# A 64-residue minibinder against the UPF0102 protein ADIMK_0357

Target, from Oceanospirillales: MDRKQSGKDAEKAAERFLNQQGLRTILRNAYCRMGEIDIVMQDQDTIVFVEVRKRKNSRYGGAAQSVDYRKQRKLIQAARYLMIRHPQWDNQPCRFDVIAFDDEPGGKPPAWFRDAFRP

Starting binder: MSEDFEKEFKDLVEFFKEEGDEEMAEKLENLFEEAKKKGYSYREFWKRFFDAEDEHERRKARRR

The site is a helical stretch of the target, from about R73 to D90, plus a loop carrying R33 and M34. It is rich in arginine, with nonpolar surface at M34, Y81 and I84. The binder meets it mainly with helices 1 and 3.

All structures and binding effects here are computed, and none has been observed experimentally. Each design is compared with the reference, meaning the best design so far. Mutations always refer to the binder.

## Helix 3 at the target's I84 and R85

After F50Y, the binder is predicted to gain affinity over the starting design. F50 lies against target M34, R80, Y81 and I84, with a backbone hydrogen bond to target R85, and tyrosine keeps all of this. A hydroxyl may suit the polar surroundings, but the contacts do not explain the gain. This design becomes the reference.

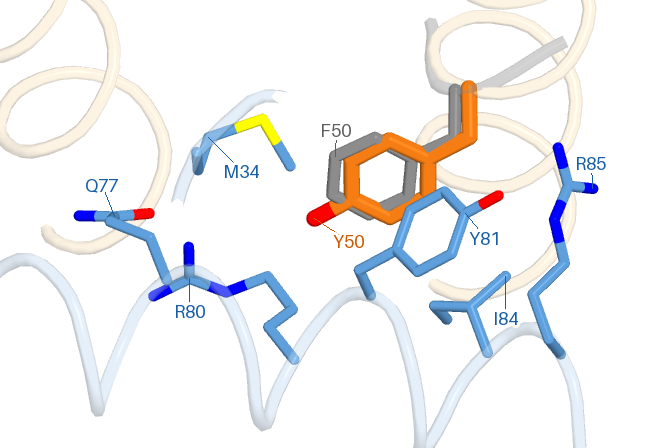
F50Y among target M34, Q77, R80, Y81, I84 and R85, with the old side chain gray, the new one orange and target residues blue. Dashes in these pictures mark polar contacts in a single prediction; the text follows the consensus of the predictions, so the two can differ.

Binding-wise, the D51N variant is predicted to be severely impaired. D51 forms a salt bridge with target R85, and with asparagine the complex can no longer be modelled reliably. Since the side chains are nearly the same shape, the missing charge is the likely cause.

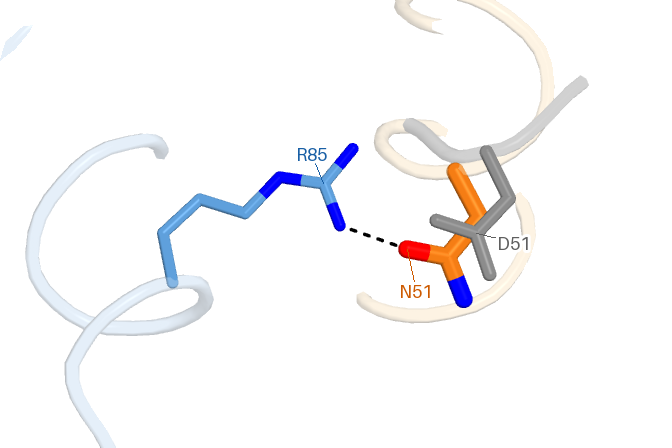
D51N beside target R85.

In the W46G variant, the modelled bond with the target is far weaker than in the reference. W46 rests against target R80 and I84, whereas the glycine design has no dependable docking position. Removing the ring probably leaves a gap, and glycine also tends to destabilize helices.

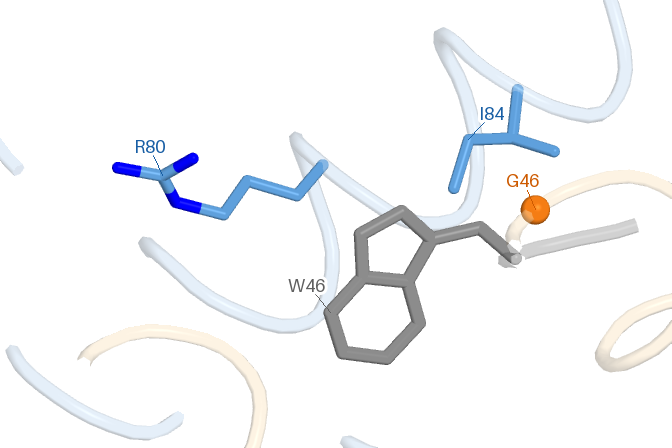
W46G with target R80 and I84.

## Charges and packing along helices 1 and 3

E19K+D51F gets flagged for a steep drop in predicted affinity. In the reference, E19 on helix 1 pairs with target R70, and D51 with target R85. Neither replacement can form such a salt bridge, and no convincing complex emerges. Losing D51 could be enough by itself, so the cost of E19K is unknown.

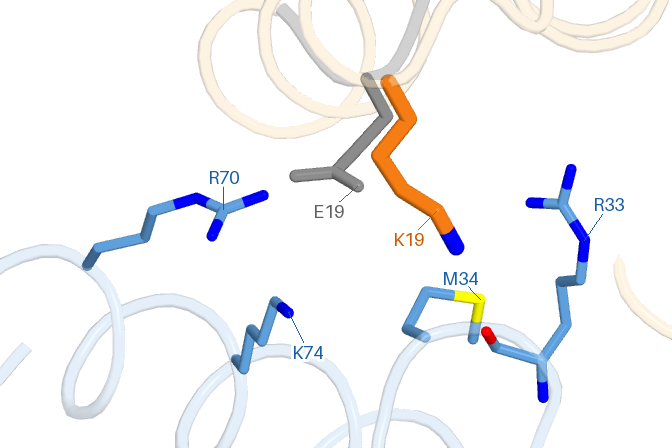
E19K, with the variant laid onto the earlier design's pose, near target R33, M34, R70 and K74.

With L12Y+E14Y, the binder is expected to underperform the reference by a wide margin. L12 sits against target Q77. Tyrosine keeps that contact and also packs and hydrogen-bonds with target R80. E14 only grazes target R73, and Y14 finds no lasting partner. Elsewhere, binder K47 and E57 gain packing, while binder R43 loses a hydrogen bond to the backbone of target M83. These shifts do not readily explain so large a loss, and neither mutation is tested alone.

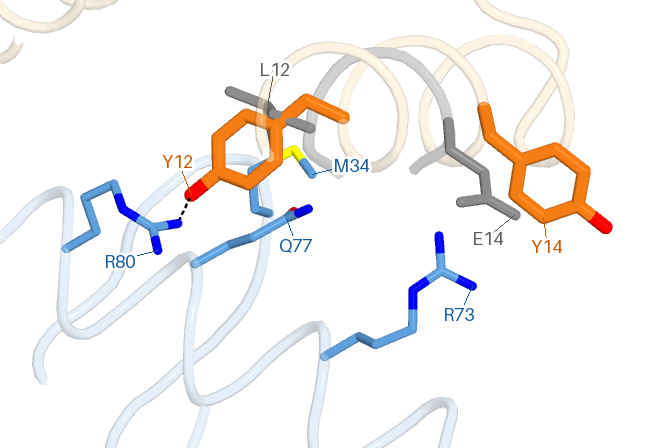
L12Y+E14Y with target M34, R73, Q77 and R80.

After D51S, the binder is predicted to lose much of its affinity relative to the reference. Serine is short and neutral, so it cannot replace the salt bridge to target R85, and the binder's placement becomes uncertain. As with asparagine, being polar is apparently not enough here.

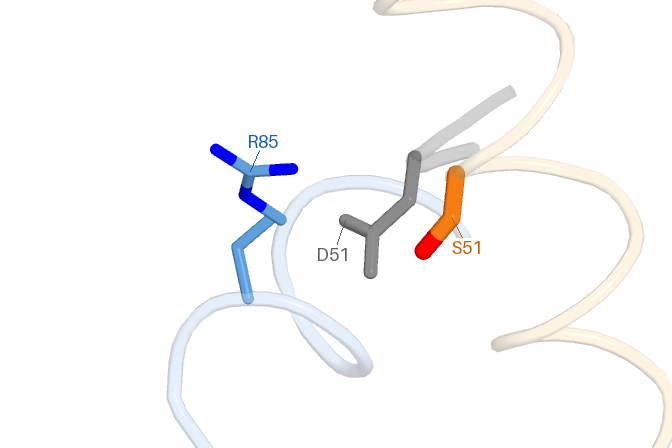
D51S beside target R85.

For binding, the E18K+K47E variant is computed to be badly impaired. E18 forms a salt bridge with target R73, while K47 sits near the like-charged target R85. On paper, K47E removes a repulsion and E18K creates one, but there is no trustworthy structure to check this against. E18K is the more obvious suspect, though the two effects cannot be separated.

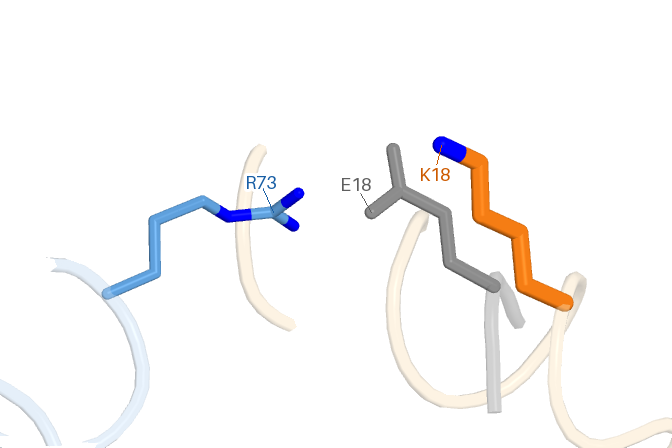
E18K beside target R73.

In the E53R variant, the predicted bond with the target is much weaker than in the reference. E53, on helix 3, lies against target R33, and the arginine design fails to settle into a credible pose. Repulsion between neighboring arginines is a plausible reason.

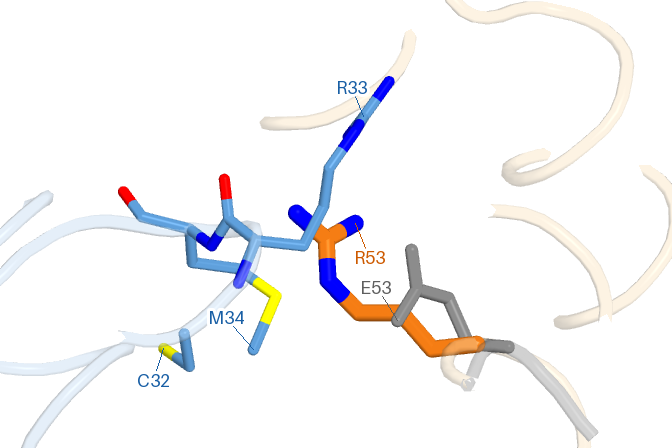
E53R, with the variant laid onto the earlier design's pose, near target C32, R33 and M34.

Y50T comes back with predicted affinity sharply down. The Y50 ring spans target M34, R80, Y81 and I84, and with threonine no reliable complex is found. Threonine keeps a hydroxyl but is small and β-branched, which suggests that the ring is what this position depends on.

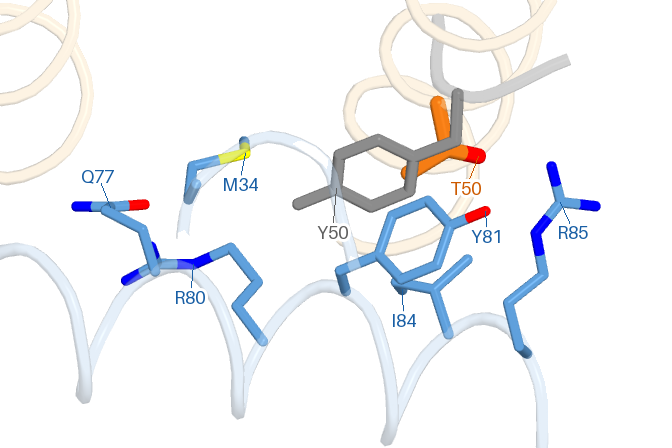
Y50T among target M34, Q77, R80, Y81, I84 and R85.

## Around the target's M34, Q77 and Y81

With L12M+F32W, the binder is expected to outperform the reference. L12 touches target Q77, and the longer, more flexible methionine reaches target M34 as well. Position 32, on helix 2, has no persistent target contact with either ring, so any effect there is probably internal to the binder. Binder D11 gains a salt bridge with target R80, while binder W46 and Y50 lose their packing on it. Neither mutation can take the credit alone, and both carry forward into the new reference.

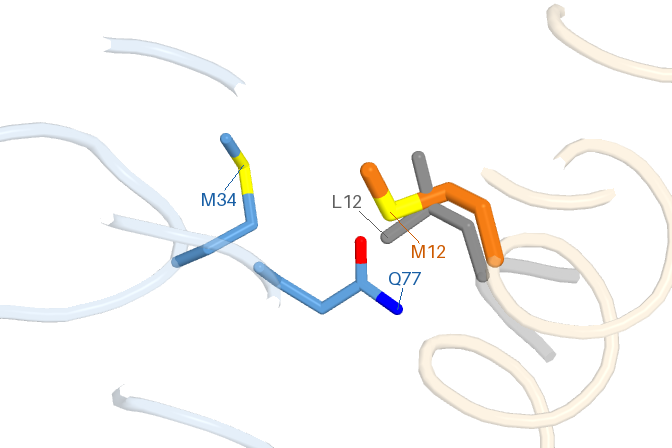
L12M with target M34 and Q77.

After D54Y, the model shows a loss in affinity relative to the reference. D54, on helix 3, packs and hydrogen-bonds with target Y81 and forms a salt bridge with target R85. Tyrosine holds none of these. Binder F16, W46 and Y50 pick up packing, but binder D11 loses its links to target R73 and R80. A small acid seems better suited to bridging Y81 and R85 than a bulky ring.

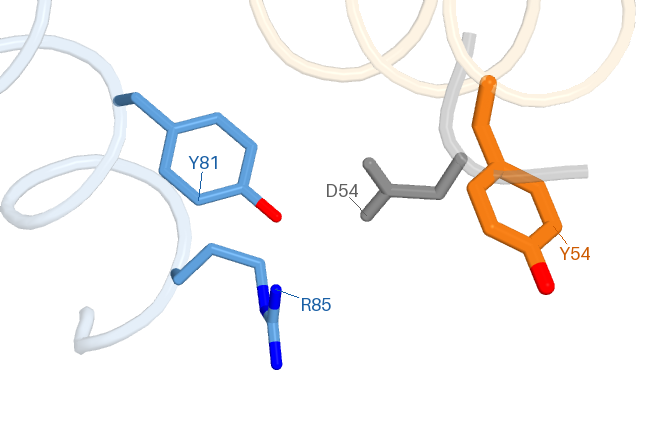
D54Y with target Y81 and R85.

Binding-wise, the D51E+E53Y variant is predicted to be heavily impaired. E51 keeps the charge but loses the salt bridge with target R85, so side-chain length may matter too. Y53 trades a salt bridge with target R33 for a hydrogen bond to its backbone and packing on target R33, M34 and Y81. On helix 1, binder F15 slips away from target R73 and K74. Earlier results at position 51 make D51E the likelier cause, although this pair does not prove it.

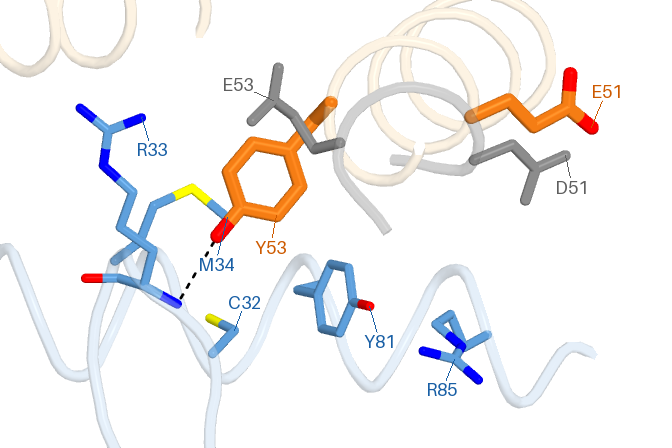
D51E+E53Y with target C32, R33, M34, Y81 and R85.

## The target's R73 and the patch around I84

In the E18D+Y42L variant, the computed bond with the target is far weaker than in the reference. The shorter D18 no longer reaches target R73, and L42, on helix 3, gives up the contact Y42 makes with target I84. Binder D11 also loses its links to target R73 and R80. Reduced reach at both ends of the interface could explain the result, but the blame cannot be divided.

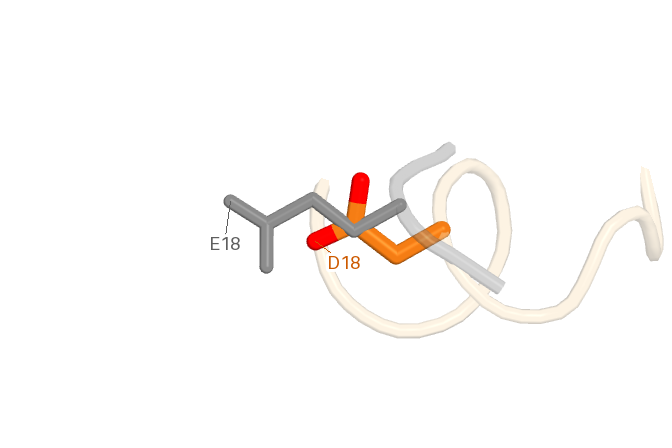
E18D, with the old binder laid onto the new pose and no target residue close enough to be drawn.

Y42R checks out as roughly flat in predicted affinity. Arginine only brushes target I84, where tyrosine lies against it, and binder E8 loses its salt bridge with target R80. Neither contact appears essential, which hints that E18D matters in the previous design. The reference keeps Y42.

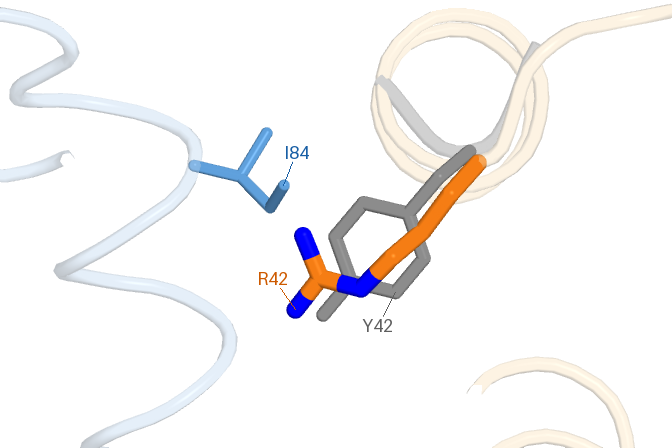
Y42R beside target I84.

With R43I, the binder is expected to fall far short of the reference. R43 hydrogen-bonds to the backbone of target I84, packs on target I84 and P87, and forms a salt bridge with target D90. Isoleucine retains only the I84 packing. Arginine probably fits because its long stem covers nonpolar surface while its tip reaches polar partners, including an acid on this largely basic face.

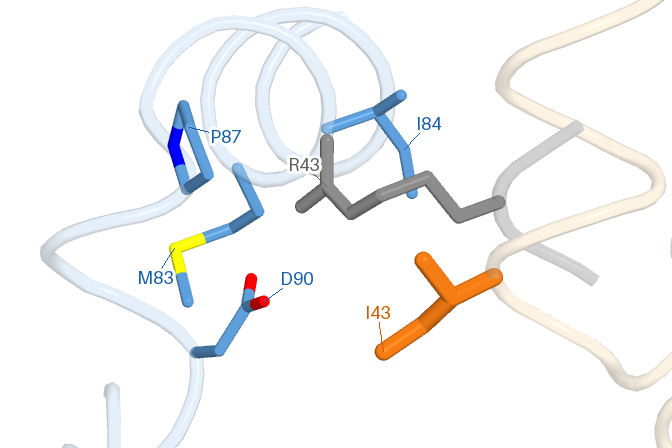
R43I with target M83, I84, P87 and D90.

## The target's R33 and M34 loop and its neighbors

After F15Y, the binder is predicted to lose affinity relative to the reference. F15, on helix 1, nestles among target M34, R73, K74 and Q77, whereas tyrosine touches only M34. Binder D11 also loses its salt bridge with target R80. The same swap is favorable at position 50, but here the hydroxyl may not fit without moving the ring.

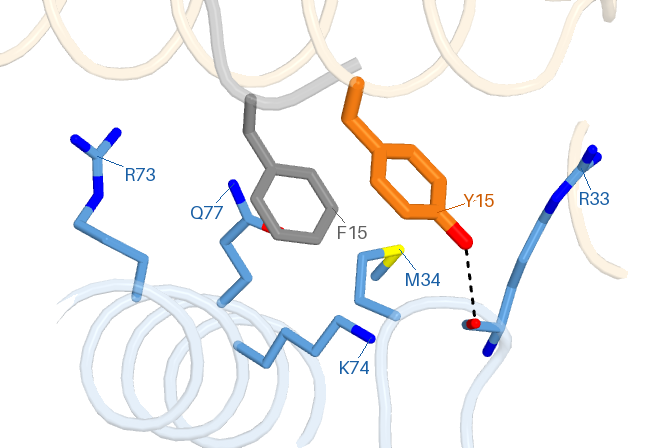
F15Y with target R33, M34, R73, K74 and Q77.

For binding, the E53M variant is predicted to be improved. Methionine gives up the salt bridge with target R33 and instead packs against target R33, M34 and Y81. Binder E19 now pairs with R33 and binder F16 packs on it, although binder D11 and F15 lose contacts with target R73. A flexible, uncharged side chain probably fills this spot well while another acid takes over the charge pairing. This design becomes the reference.

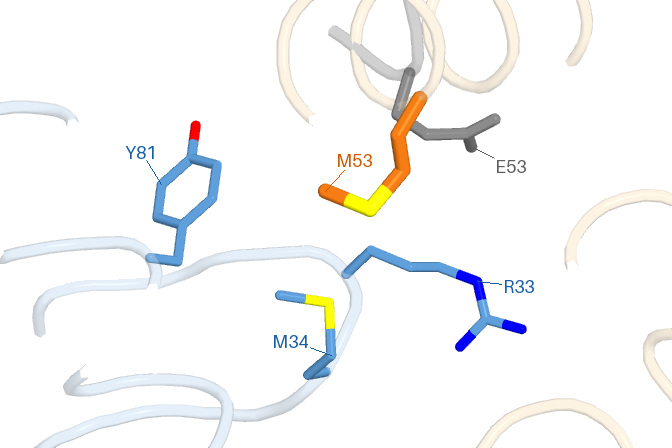
E53M with target R33, M34 and Y81.

In the E14G+E19L variant, the modelled bond with the target is weaker than in the reference. Position 14 only skims target R73 either way, but L19 loses the salt bridge with target R33 and hardly meets it. Binder F15 also comes away from target K74 and Q77. The lost charge pair, a helix loosened by glycine, or both could be responsible.

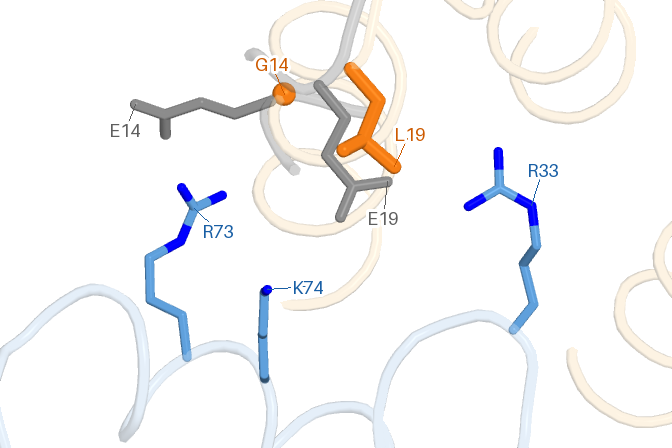
E14G+E19L with target R33, R73 and K74.

## What this target wants from a binder

The best design is L12M+F32W+F50Y+E53M. It is predicted to bind far better than the starting design, and its interface is modelled with confidence.

Final binder: MSEDFEKEFKDMVEFFKEEGDEEMAEKLENLWEEAKKKGYSYREFWKRFYDAMDEHERRKARRR

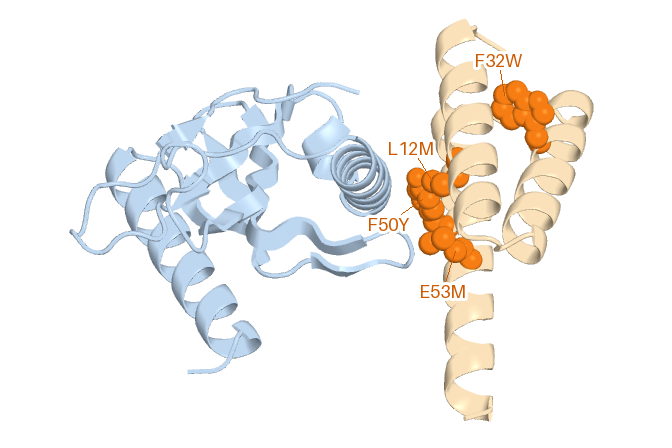
The whole final complex, with the target pale blue, the binder pale orange and the side chains that differ from the start as orange spheres.

The predictions favor a nonpolar center ringed by well-placed charges. On binder helix 3, that means large aromatics at W46 and Y50 over target I84 and Y81, and methionine at 53 against target R33, M34 and Y81. On helix 1, they favor phenylalanine at 15 and methionine at 12, the latter supported only together with W32.

Around that center, they favor aspartates at binder positions 51 and 54 for target R85, and binder R43 for target D90 and the nearby backbone. Binder E18 and E19, facing target R73 and R33, also look worth keeping, though the evidence comes only from paired mutations. Binder position 42 accepts either tyrosine or arginine.

The predictions argue against shrinking the central aromatics, replacing D51, D54 or R43, adding a hydroxyl to F15, or putting a positive charge at 53 beside target R33.